# Designing an antibody against a lipid transfer family protein from Anisodus

The target is a bifunctional inhibitor/plant lipid transfer protein/seed storage helical domain-containing protein from Anisodus, or possibly one domain of it. The antibody's site lies mainly near its C-terminus, in a stretch rich in lysine and arginine.

Target sequence: MASNYIYNIFFVTILIYFLTINNNSLLPQANAAGGNCGNAPAASLVPCLGAAKNARVKVPPMCCGKVGALLKTSPKCLCAAILSPAAKNAGANPAIAVTIPKRCNIKNRPVGKRCGRYIVP

Starting antibody Fv: VH: EVQLVESGGGLVQPGGSLRLSCAASGFTFSKSAMHWVRQAPGKGLEWVASIYVEDGDTSYADSVKGRFTISADTSKNTAYLQMNSLRAEDTAVYYCARFYVSGSFDSPNDEVSYYWGQGTLVTVSS VL: DIQMTQSPSSLSASVGDRVTITCRASQSIFNQLAWYQQKPGKAPKLLIYSASNLQSGVPSRFSGSRSGTDFTLTISSLQPEDFATYYCQQYAIEPRTFGQGTKVEIK

Computed backbone of the complex, before any changes:
């Protein structure tokens, strides 16, 4: 049954190669479009809207919970939601929104990384 | 306790290349944004490039795009600046810097801690 | 890109004087501004972060304030060790940009 083993290695190798090519070249550009993240990250961050408009207000605990979950599972989708047209149309300010993880006292956050042109504090 | 030590500066002719190194210690290098900032003789400070080490995300000043490449090696805790196609106007002291806002998982305090190396001189002259 | 317009470019002052240096951002950067001191042949040293927060180990004669996009560094009573060049830097939006610098000289 050597040919069945060879087929499995060959198939896995081709699949890994195909995924590597598709991920390597184009997916960072798609981050700005937000298409790979869907609407769920932006919708889950509705409790953050007030905090995304005013840097001085206390961030609601529900907002901090949603932000923490996205930072743990998909930080790129959190950034895409902050920059999204939906967030802008709702009145969120990206310069203020990037401060929310710090205001939530989330210590495992990507300090100094950019979200678009905005720098995460 | 944080240390940034630059090396690799020197005299080079226009069109030449140099590679600068920044050896880092005293902080979690993989969770850092590392920067190169330069200062021409008698002039102000100019940001050159940055890298977020964990994911390799880079950005460059327009004046160096296509000629300079920032990189990092987590096994050596070292950031690099590869400078190609050097011009007289690239003559400067090059500082390695960590622009760090405290409150990362390595620090319990919400303090801004900015660290600079002592700089390495690059002179581009024929 | 955000331009940081720093003024004055230089000033002369005596020990004991109150010194004021300003930076204006070309657009909103909230409070994401740092002030540095640089002496000849040395790397910049952080004085103020977040517009008004004094860095640990910096003398209390240094203070910073913000009004909209206008930022001010104040030295309440100038000391001999304060003769240096001062820079502001915004860190809200890449690229991180610096003011042109203010050289503080002894009168």
């Amino acid at each position: 049954m050597a040919s069945n083993y060879i087929y499995n290695i060959f198939f896995v190798t081709i699949l890994i190669y195909f995924l590597t090519i598709n991920n390597n070249s184009l997916l960072p550009q798609a981050n700005a479009a937000g298409g790979n993240c869907g609407n769920a990250p932006a919708a889950s961050l509705v409790p953050c809207l007030g905090a995304a408009k005013n840097a001085r207000v206390k961030v609601p605990p529900m907002c901090c919970g949603k932000v923490g979950a996205l930072l743990k599972t998909s930080p790129k989708c959190l950034c895409a939601a902050i920059l999204s047209p939906a967030a802008k149309n709702a009145g969120a300010n990206p310069a203020i929104a990037v401060t929310i993880p710090k205001r939530c006292n989330i210590k495992n956050r990507p300090v100094g990384k950019r979200c678009g042109r905005y720098i995460v504090p | 306790e944080v240390q940034l030590v630059e090396s690799g500066g020197g005299l080079v002719q226009p069109g030449g290349s140099l590679r600068l190194s920044c050896a880092a210690s005293g902080f979690t290098f993989s969770k850092s944004a590392m920067h190169w900032v330069r200062q021409a003789p008698g002039k102000g400070l100019e940001w050159v490039a940055s890298i977020y080490v964990e994911d390799g995300d880079t950005s460059y000043a327009d004046s160096v795009k296509g000629r300079f490449t920032i990189s990092a090696d987590t096994s050596k805790n070292t950031a690099y600046l590869q400078m190609n196609s050097l011009r007289a106007e690239d003559t400067a002291v090059y500082y390695c810097a960590r622009f760090y806002v405290s409150g990362s998982f390595d620090s319990p305090n919400d303090e801004v801690s900015y660290y600079w190396g002592q700089g390495t001189l690059v002179t581009v002259s024929s | 890109d955000i331009q940081m317009t720093q003024s004055p470019s230089s000033l002369s002052a005596s020990v004991g004087d109150r010194v004021t240096i300003t930076c204006r951002a070309s657009q909103s950067i909230f409070n994401q501004l740092a002030w540095y001191q640089q002496k000849p042949g040395k790397a910049p040293k952080l004085l103020i972060y977040s517009a008004s927060n004094l860095q640990s180990g910096v003398p209390s004669r240094f203070s910073g304030s913000r009004s909209g996009t206008d930022f001010t560094l104040t030295i309440s009573s100038l000391q001999p060790e304060d003769f240096a060049t001062y820079y502001c830097q915004q860190y809200a939006i890449e690229p991180r940009t610096f003011g042109q610098g203010t050289k503080v000289e002894i009168k």

Antibody residues carry the prefix H: for the heavy chain or L: for the light chain, while target residues have none. Numbering runs sequentially along each chain, and CDRs are the antibody's binding loops. All structures and outcomes here are computed, not measured. Each variant is made from and compared with the current lead, initially the starting design.

## Around CDR-H2 and CDR-L3

The first variant combines H:A33M, H:S59K and L:A92V. H:A33 rests against G112, H:S59 lies against R114, and L:A92 forms a backbone-to-backbone hydrogen bond with I119. When it comes to these mutations, predicted binding gets worse, and they are dropped.

Each new residue keeps its predecessor's contact, so the contacts do not explain the loss. Added bulk or a lysine beside the positive R114 may be unfavorable, but no mutation can be singled out.

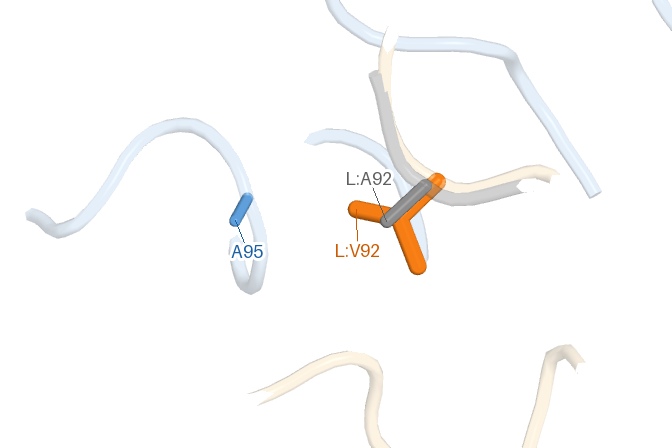
L:A92V is shown near A95, with the old side chain gray, the new one orange and the target blue. These views use one predicted model apiece and draw its polar contacts as dashes; the discussion ignores those that don't recur across predictions.

The next variant brings together H:S59A, H:P108I and L:I93Y. H:S59 touches R114, H:P108 in CDR-H3 has no steady partner on the target, and L:I93 lies against R117 and Y118. This combination is predicted to hurt binding greatly and is discarded.

No reliable bound arrangement emerges, so there are no new contacts to read. Losing proline might loosen CDR-H3, or tyrosine might crowd CDR-L3, but both ideas are conjecture.

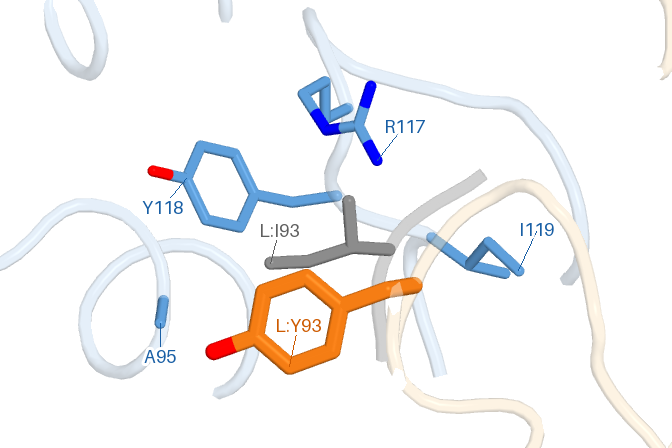
L:I93Y is shown with target residues A95, R117, Y118 and I119.

## The heavy-chain loops and their neighbors

H:S104I replaces a CDR-H3 serine that makes no consistent target contact. When it is applied, binding is expected to weaken, so serine stays.

The isoleucine does reach R103. A branched hydrocarbon may suit these polar surroundings poorly, and an added contact need not improve an interface.

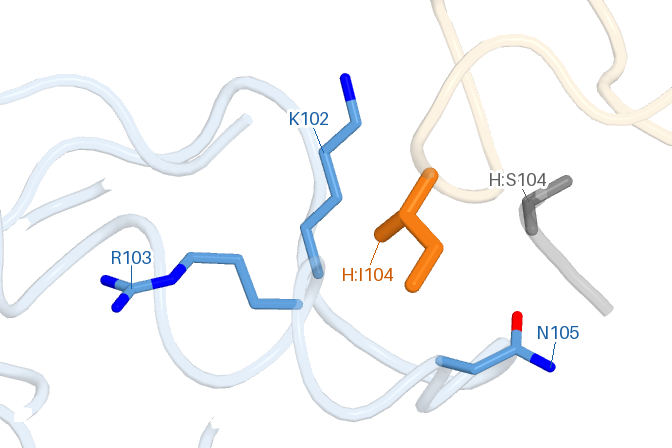
H:S104I is shown with K102, R103 and N105, with the old binder laid onto the new pose.

H:Y52I and L:A92E are tried together. The ring of H:Y52 in CDR-H2 rests on P110 and K113, while L:A92 pairs with the I119 backbone. The prediction flags this pair as probably far looser than the current lead, and neither is kept.

The antibody cannot be placed on the target with confidence. Loss of the broad aromatic surface is one plausible cause, and a charge beside the paired backbones is another.

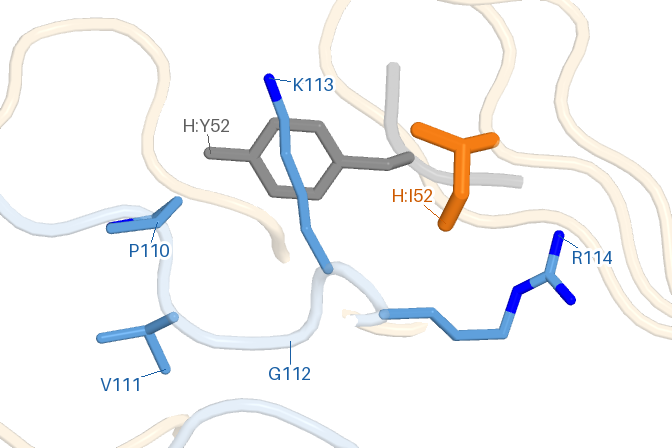
H:Y52I is shown with the target segment from P110 to R114.

Another pair is H:A33S and H:G103E. H:A33 in CDR-H1 touches G112, and the backbone of H:G103 in CDR-H3 hydrogen-bonds to R109. As modelled, this variant looks like neither a better nor a worse binder, so the current lead stands.

The glutamate keeps the backbone bond and adds a salt bridge to K102, while the serine only grazes G112. A gain and a loss may cancel, or both may matter little.

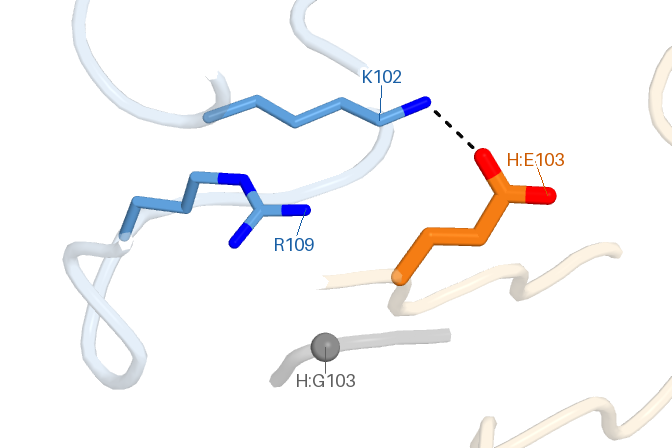
H:G103E is shown with target residues K102 and R109.

H:F105L changes a CDR-H3 phenylalanine that just brushes K107 and N108. With this mutation, predicted binding stays about where it was, and phenylalanine is retained.

Leucine finds no steady partner. The ring probably contributes little in this pose, leaving little to lose.

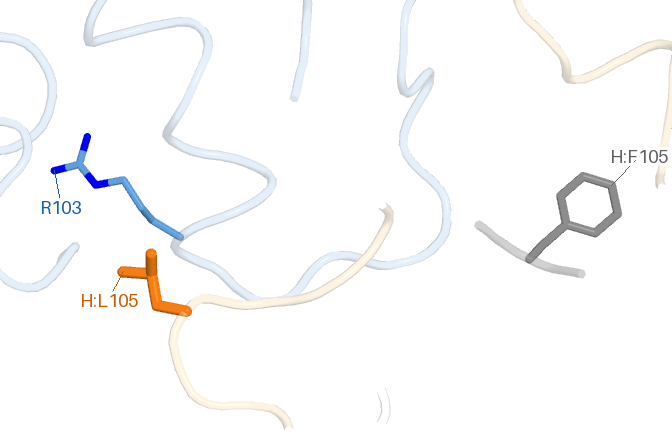
H:F105L is shown near R103, with the old binder laid onto the new pose.

H:T58F alters a CDR-H2 residue that hydrogen-bonds to R114 through its backbone. The mutation is predicted to help binding, and this variant becomes the current lead.

Phenylalanine makes the same backbone bond, but the antibody shifts on the target. H:Y52 now meets R114, L:F30 meets P121, and L:Q32 hydrogen-bonds to the I119 backbone, while H:A33 leaves G112. Since the new ring does not itself press against the target, the benefit is probably indirect.

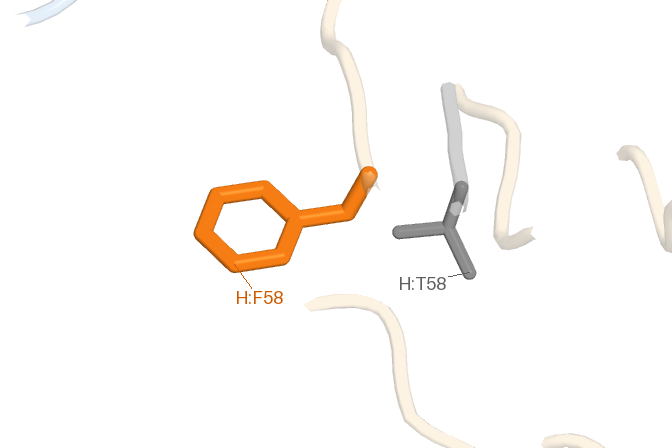
H:T58F is shown with no target residue close enough to be drawn.

## CDR-H3 and the light-chain loops

The next variant pairs H:V101E with L:I93M. In the current lead, H:V101 lies against K113, and L:I93 against R117 and Y118. When both are applied, binding is expected to strengthen, and both are carried forward.

Methionine keeps the same partners, and glutamate only skims V111, so the contacts offer little explanation. A negative charge may complement this basic site, or the flexible methionine may fit better than isoleucine.

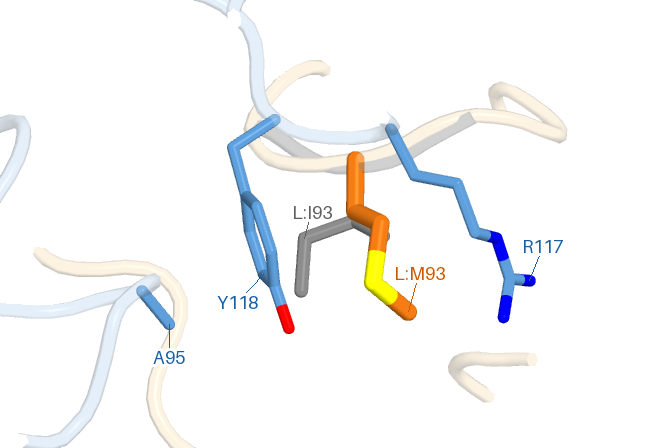
L:I93M is shown with target residues A95, R117 and Y118.

L:Q32R replaces the CDR-L1 glutamine that bonds to the I119 backbone and touches P121. This one is flagged as probably looser in predicted binding than the current lead, and is set aside.

Arginine keeps P121 but loses the hydrogen bond, and nearby L:F30 leaves T99, R103 and P121. Heavy-chain gains, including a salt bridge from H:D110 to K102, apparently fail to compensate. The longer side chain may fit poorly with its present neighbors.

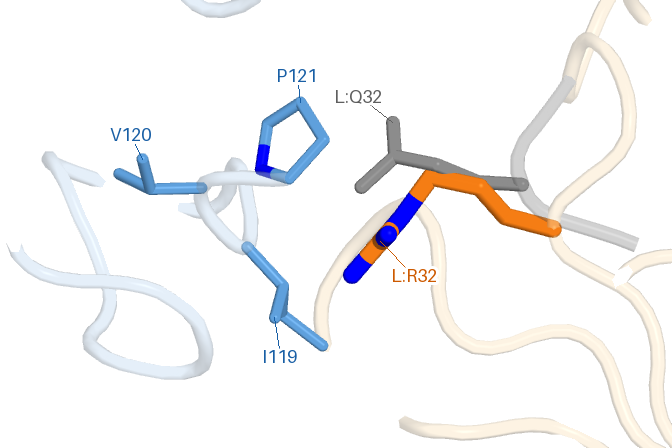
L:Q32R is shown with target residues I119, V120 and P121.

H:D110P changes a CDR-H3 aspartate in glancing contact with K107. The computed variant looks about as good a binder as the current lead and is not adopted.

Proline makes no steady target contact. The position seems peripheral in this pose, which would explain why removing its charge matters so little.

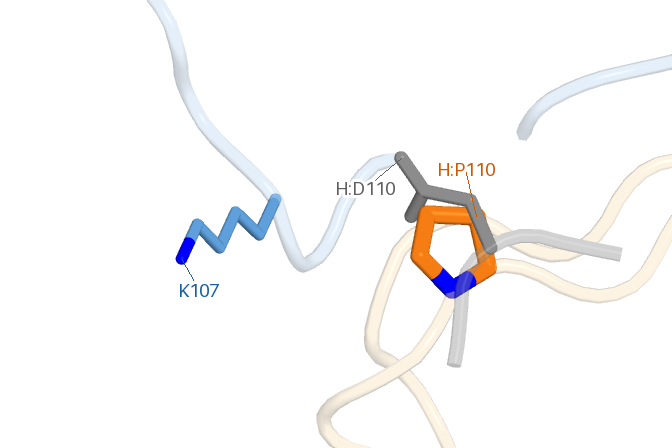
H:D110P is shown with target residue K107.

L:E94Q neutralizes a CDR-L3 glutamate that forms a salt bridge with R114 and holds R117 through backbone hydrogen bonding. When it comes to this mutation, modelled binding gets worse, so glutamate stays.

Glutamine preserves the bonds to R117 and touches I119, but loses R114. The pose shifts, and H:D57 replaces H:E54 as a salt-bridge partner of K113. Losing negative charge near a basic surface is a likely cause, although the rearrangement makes it hard to blame the R114 bridge alone.

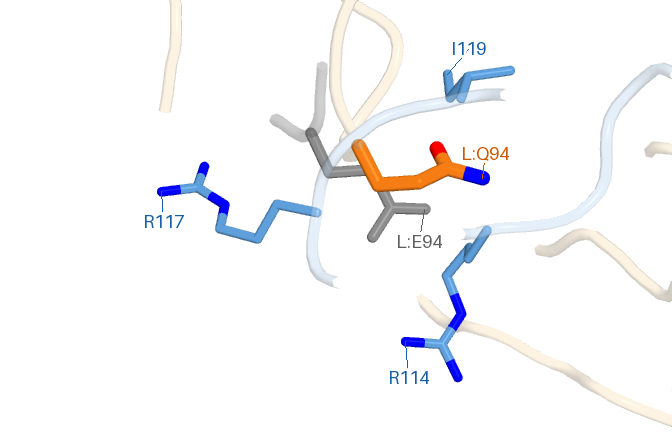
L:E94Q is shown with target residues R114, R117 and I119.

H:S102G, L:F30L and L:Q32R now come together. H:S102 grazes V111, L:F30 rests on T99, R103 and P121, and L:Q32 bonds to the I119 backbone and touches P121. This set is predicted to help binding, and all three mutations enter the current lead.

The pose shifts again. The glycine backbone bonds to K102, leucine settles against I96, and arginine keeps both the I119 bond and the P121 contact. H:A33 regains G112 and H:Y52 regains P110, while L:E94 loses its salt bridge to R114, which is evidently dispensable here.

Since L:Q32R is unfavorable alone, its companions probably change its setting or outweigh its cost. The smaller leucine may make room, or glycine may let CDR-H3 adjust.

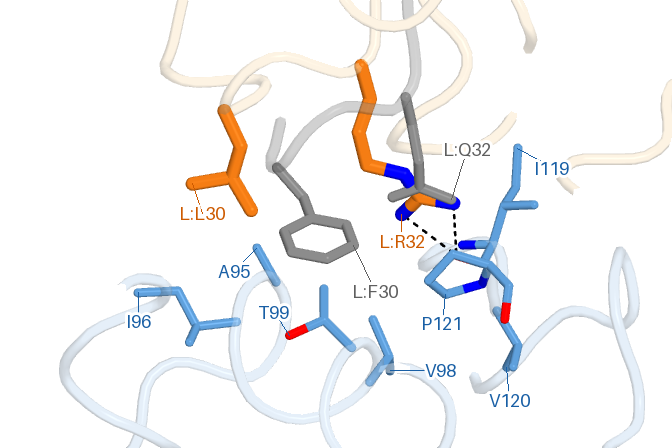
L:F30L and L:Q32R are shown with target residues including I96, T99, I119 and P121.

## The heavy chain opposite R109 to R114

H:Y52N and H:D55S both alter CDR-H2. H:Y52 lies against P110 and K113, and H:D55 forms a salt bridge with K113. When they are applied, binding is expected to weaken, and the current lead is kept.

Asparagine only brushes G112 and K113, and serine scarcely reaches K113. H:D57 also loses its bridge to that lysine, although L:E94 recovers its bridge to R114. Small neutral residues probably cannot replace a ring and an acid that together suit lysine's hydrocarbon stem and charged tip.

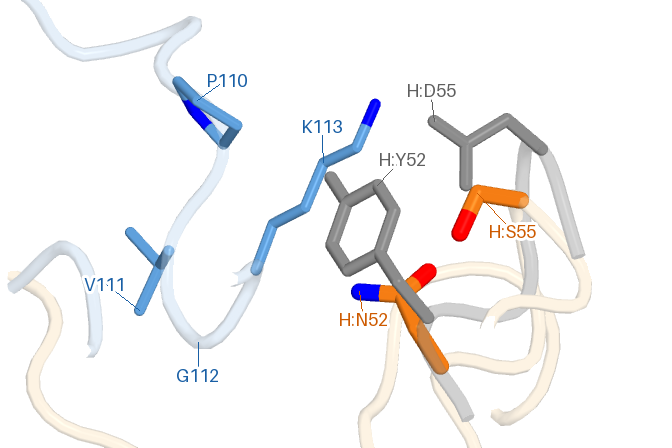
H:Y52N and H:D55S are shown with target residues P110, V111, G112 and K113.

H:E101L replaces a glutamate that now touches P121 and bonds to R109 through its backbone. The prediction flags it as probably far looser than the current lead, and it is rejected.

Leucine only skims V111 and G112. Elsewhere, H:A33 leaves G112, H:Y52 leaves P110, and H:D57 no longer lies against R114. Leucine has the same backbone as glutamate, so the acidic side chain probably helps position the loop against this positive surface. That reading also fits the earlier gain when glutamate replaces valine alongside L:I93M.

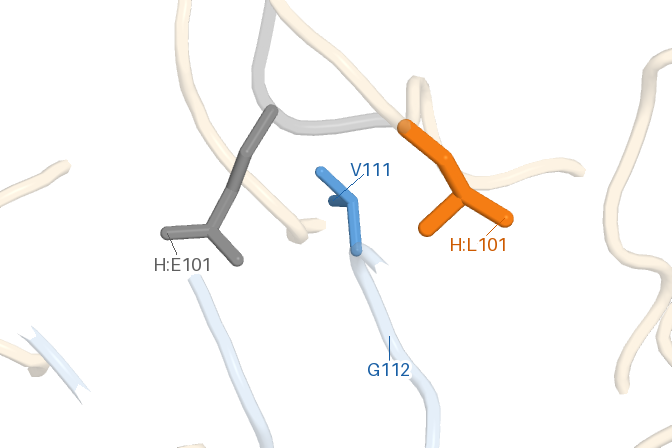
H:E101L is shown with V111 and G112, with the old binder laid onto the new pose.

## The whole interface

The best design carries H:T58F, H:V101E, H:S102G, L:F30L, L:Q32R and L:I93M. It is predicted to bind far better than the start, with a confidently modelled interface.

Final sequence: VH: EVQLVESGGGLVQPGGSLRLSCAASGFTFSKSAMHWVRQAPGKGLEWVASIYVEDGDFSYADSVKGRFTISADTSKNTAYLQMNSLRAEDTAVYYCARFYEGGSFDSPNDEVSYYWGQGTLVTVSS VL: DIQMTQSPSSLSASVGDRVTITCRASQSILNRLAWYQQKPGKAPKLLIYSASNLQSGVPSRFSGSRSGTDFTLTISSLQPEDFATYYCQQYAMEPRTFGQGTKVEIK

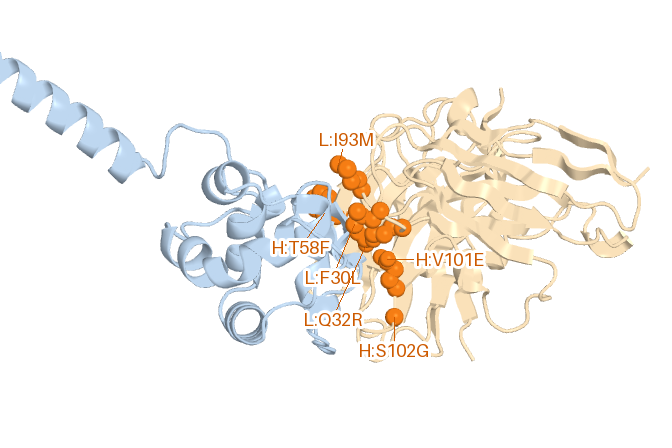
The final complex is shown with the target pale blue, the antibody pale orange and the side chains that differ from the start as orange spheres.

The predictions favor an acidic binder for this basic site. The clearest evidence is for glutamate at H:101 and L:94, each tested by a single substitution. They also favor an aromatic H:Y52 against P110 and K113, with H:D55 and H:D57 pairing with K113 and H:D57 also with R114, although these contributions are not separated.

Backbone hydrogen bonds carry much of the remaining modelled interface. L:A92 and L:E94 pair with I119 and R117, while CDR-H3, with glycine at H:102, engages K102, N105 and R109. Phenylalanine is favored at H:58, apparently for its effect on the pose. Leucine at L:30, arginine at L:32 and methionine at L:93 are supported only in combinations.

The predictions argue against removing the acids at H:101 and L:94, shrinking H:Y52 and H:D55 together, placing isoleucine at H:104, or introducing L:Q32R alone. Overall, they favor complementary charge and well-placed backbones over hydrophobic bulk added to CDR-H3.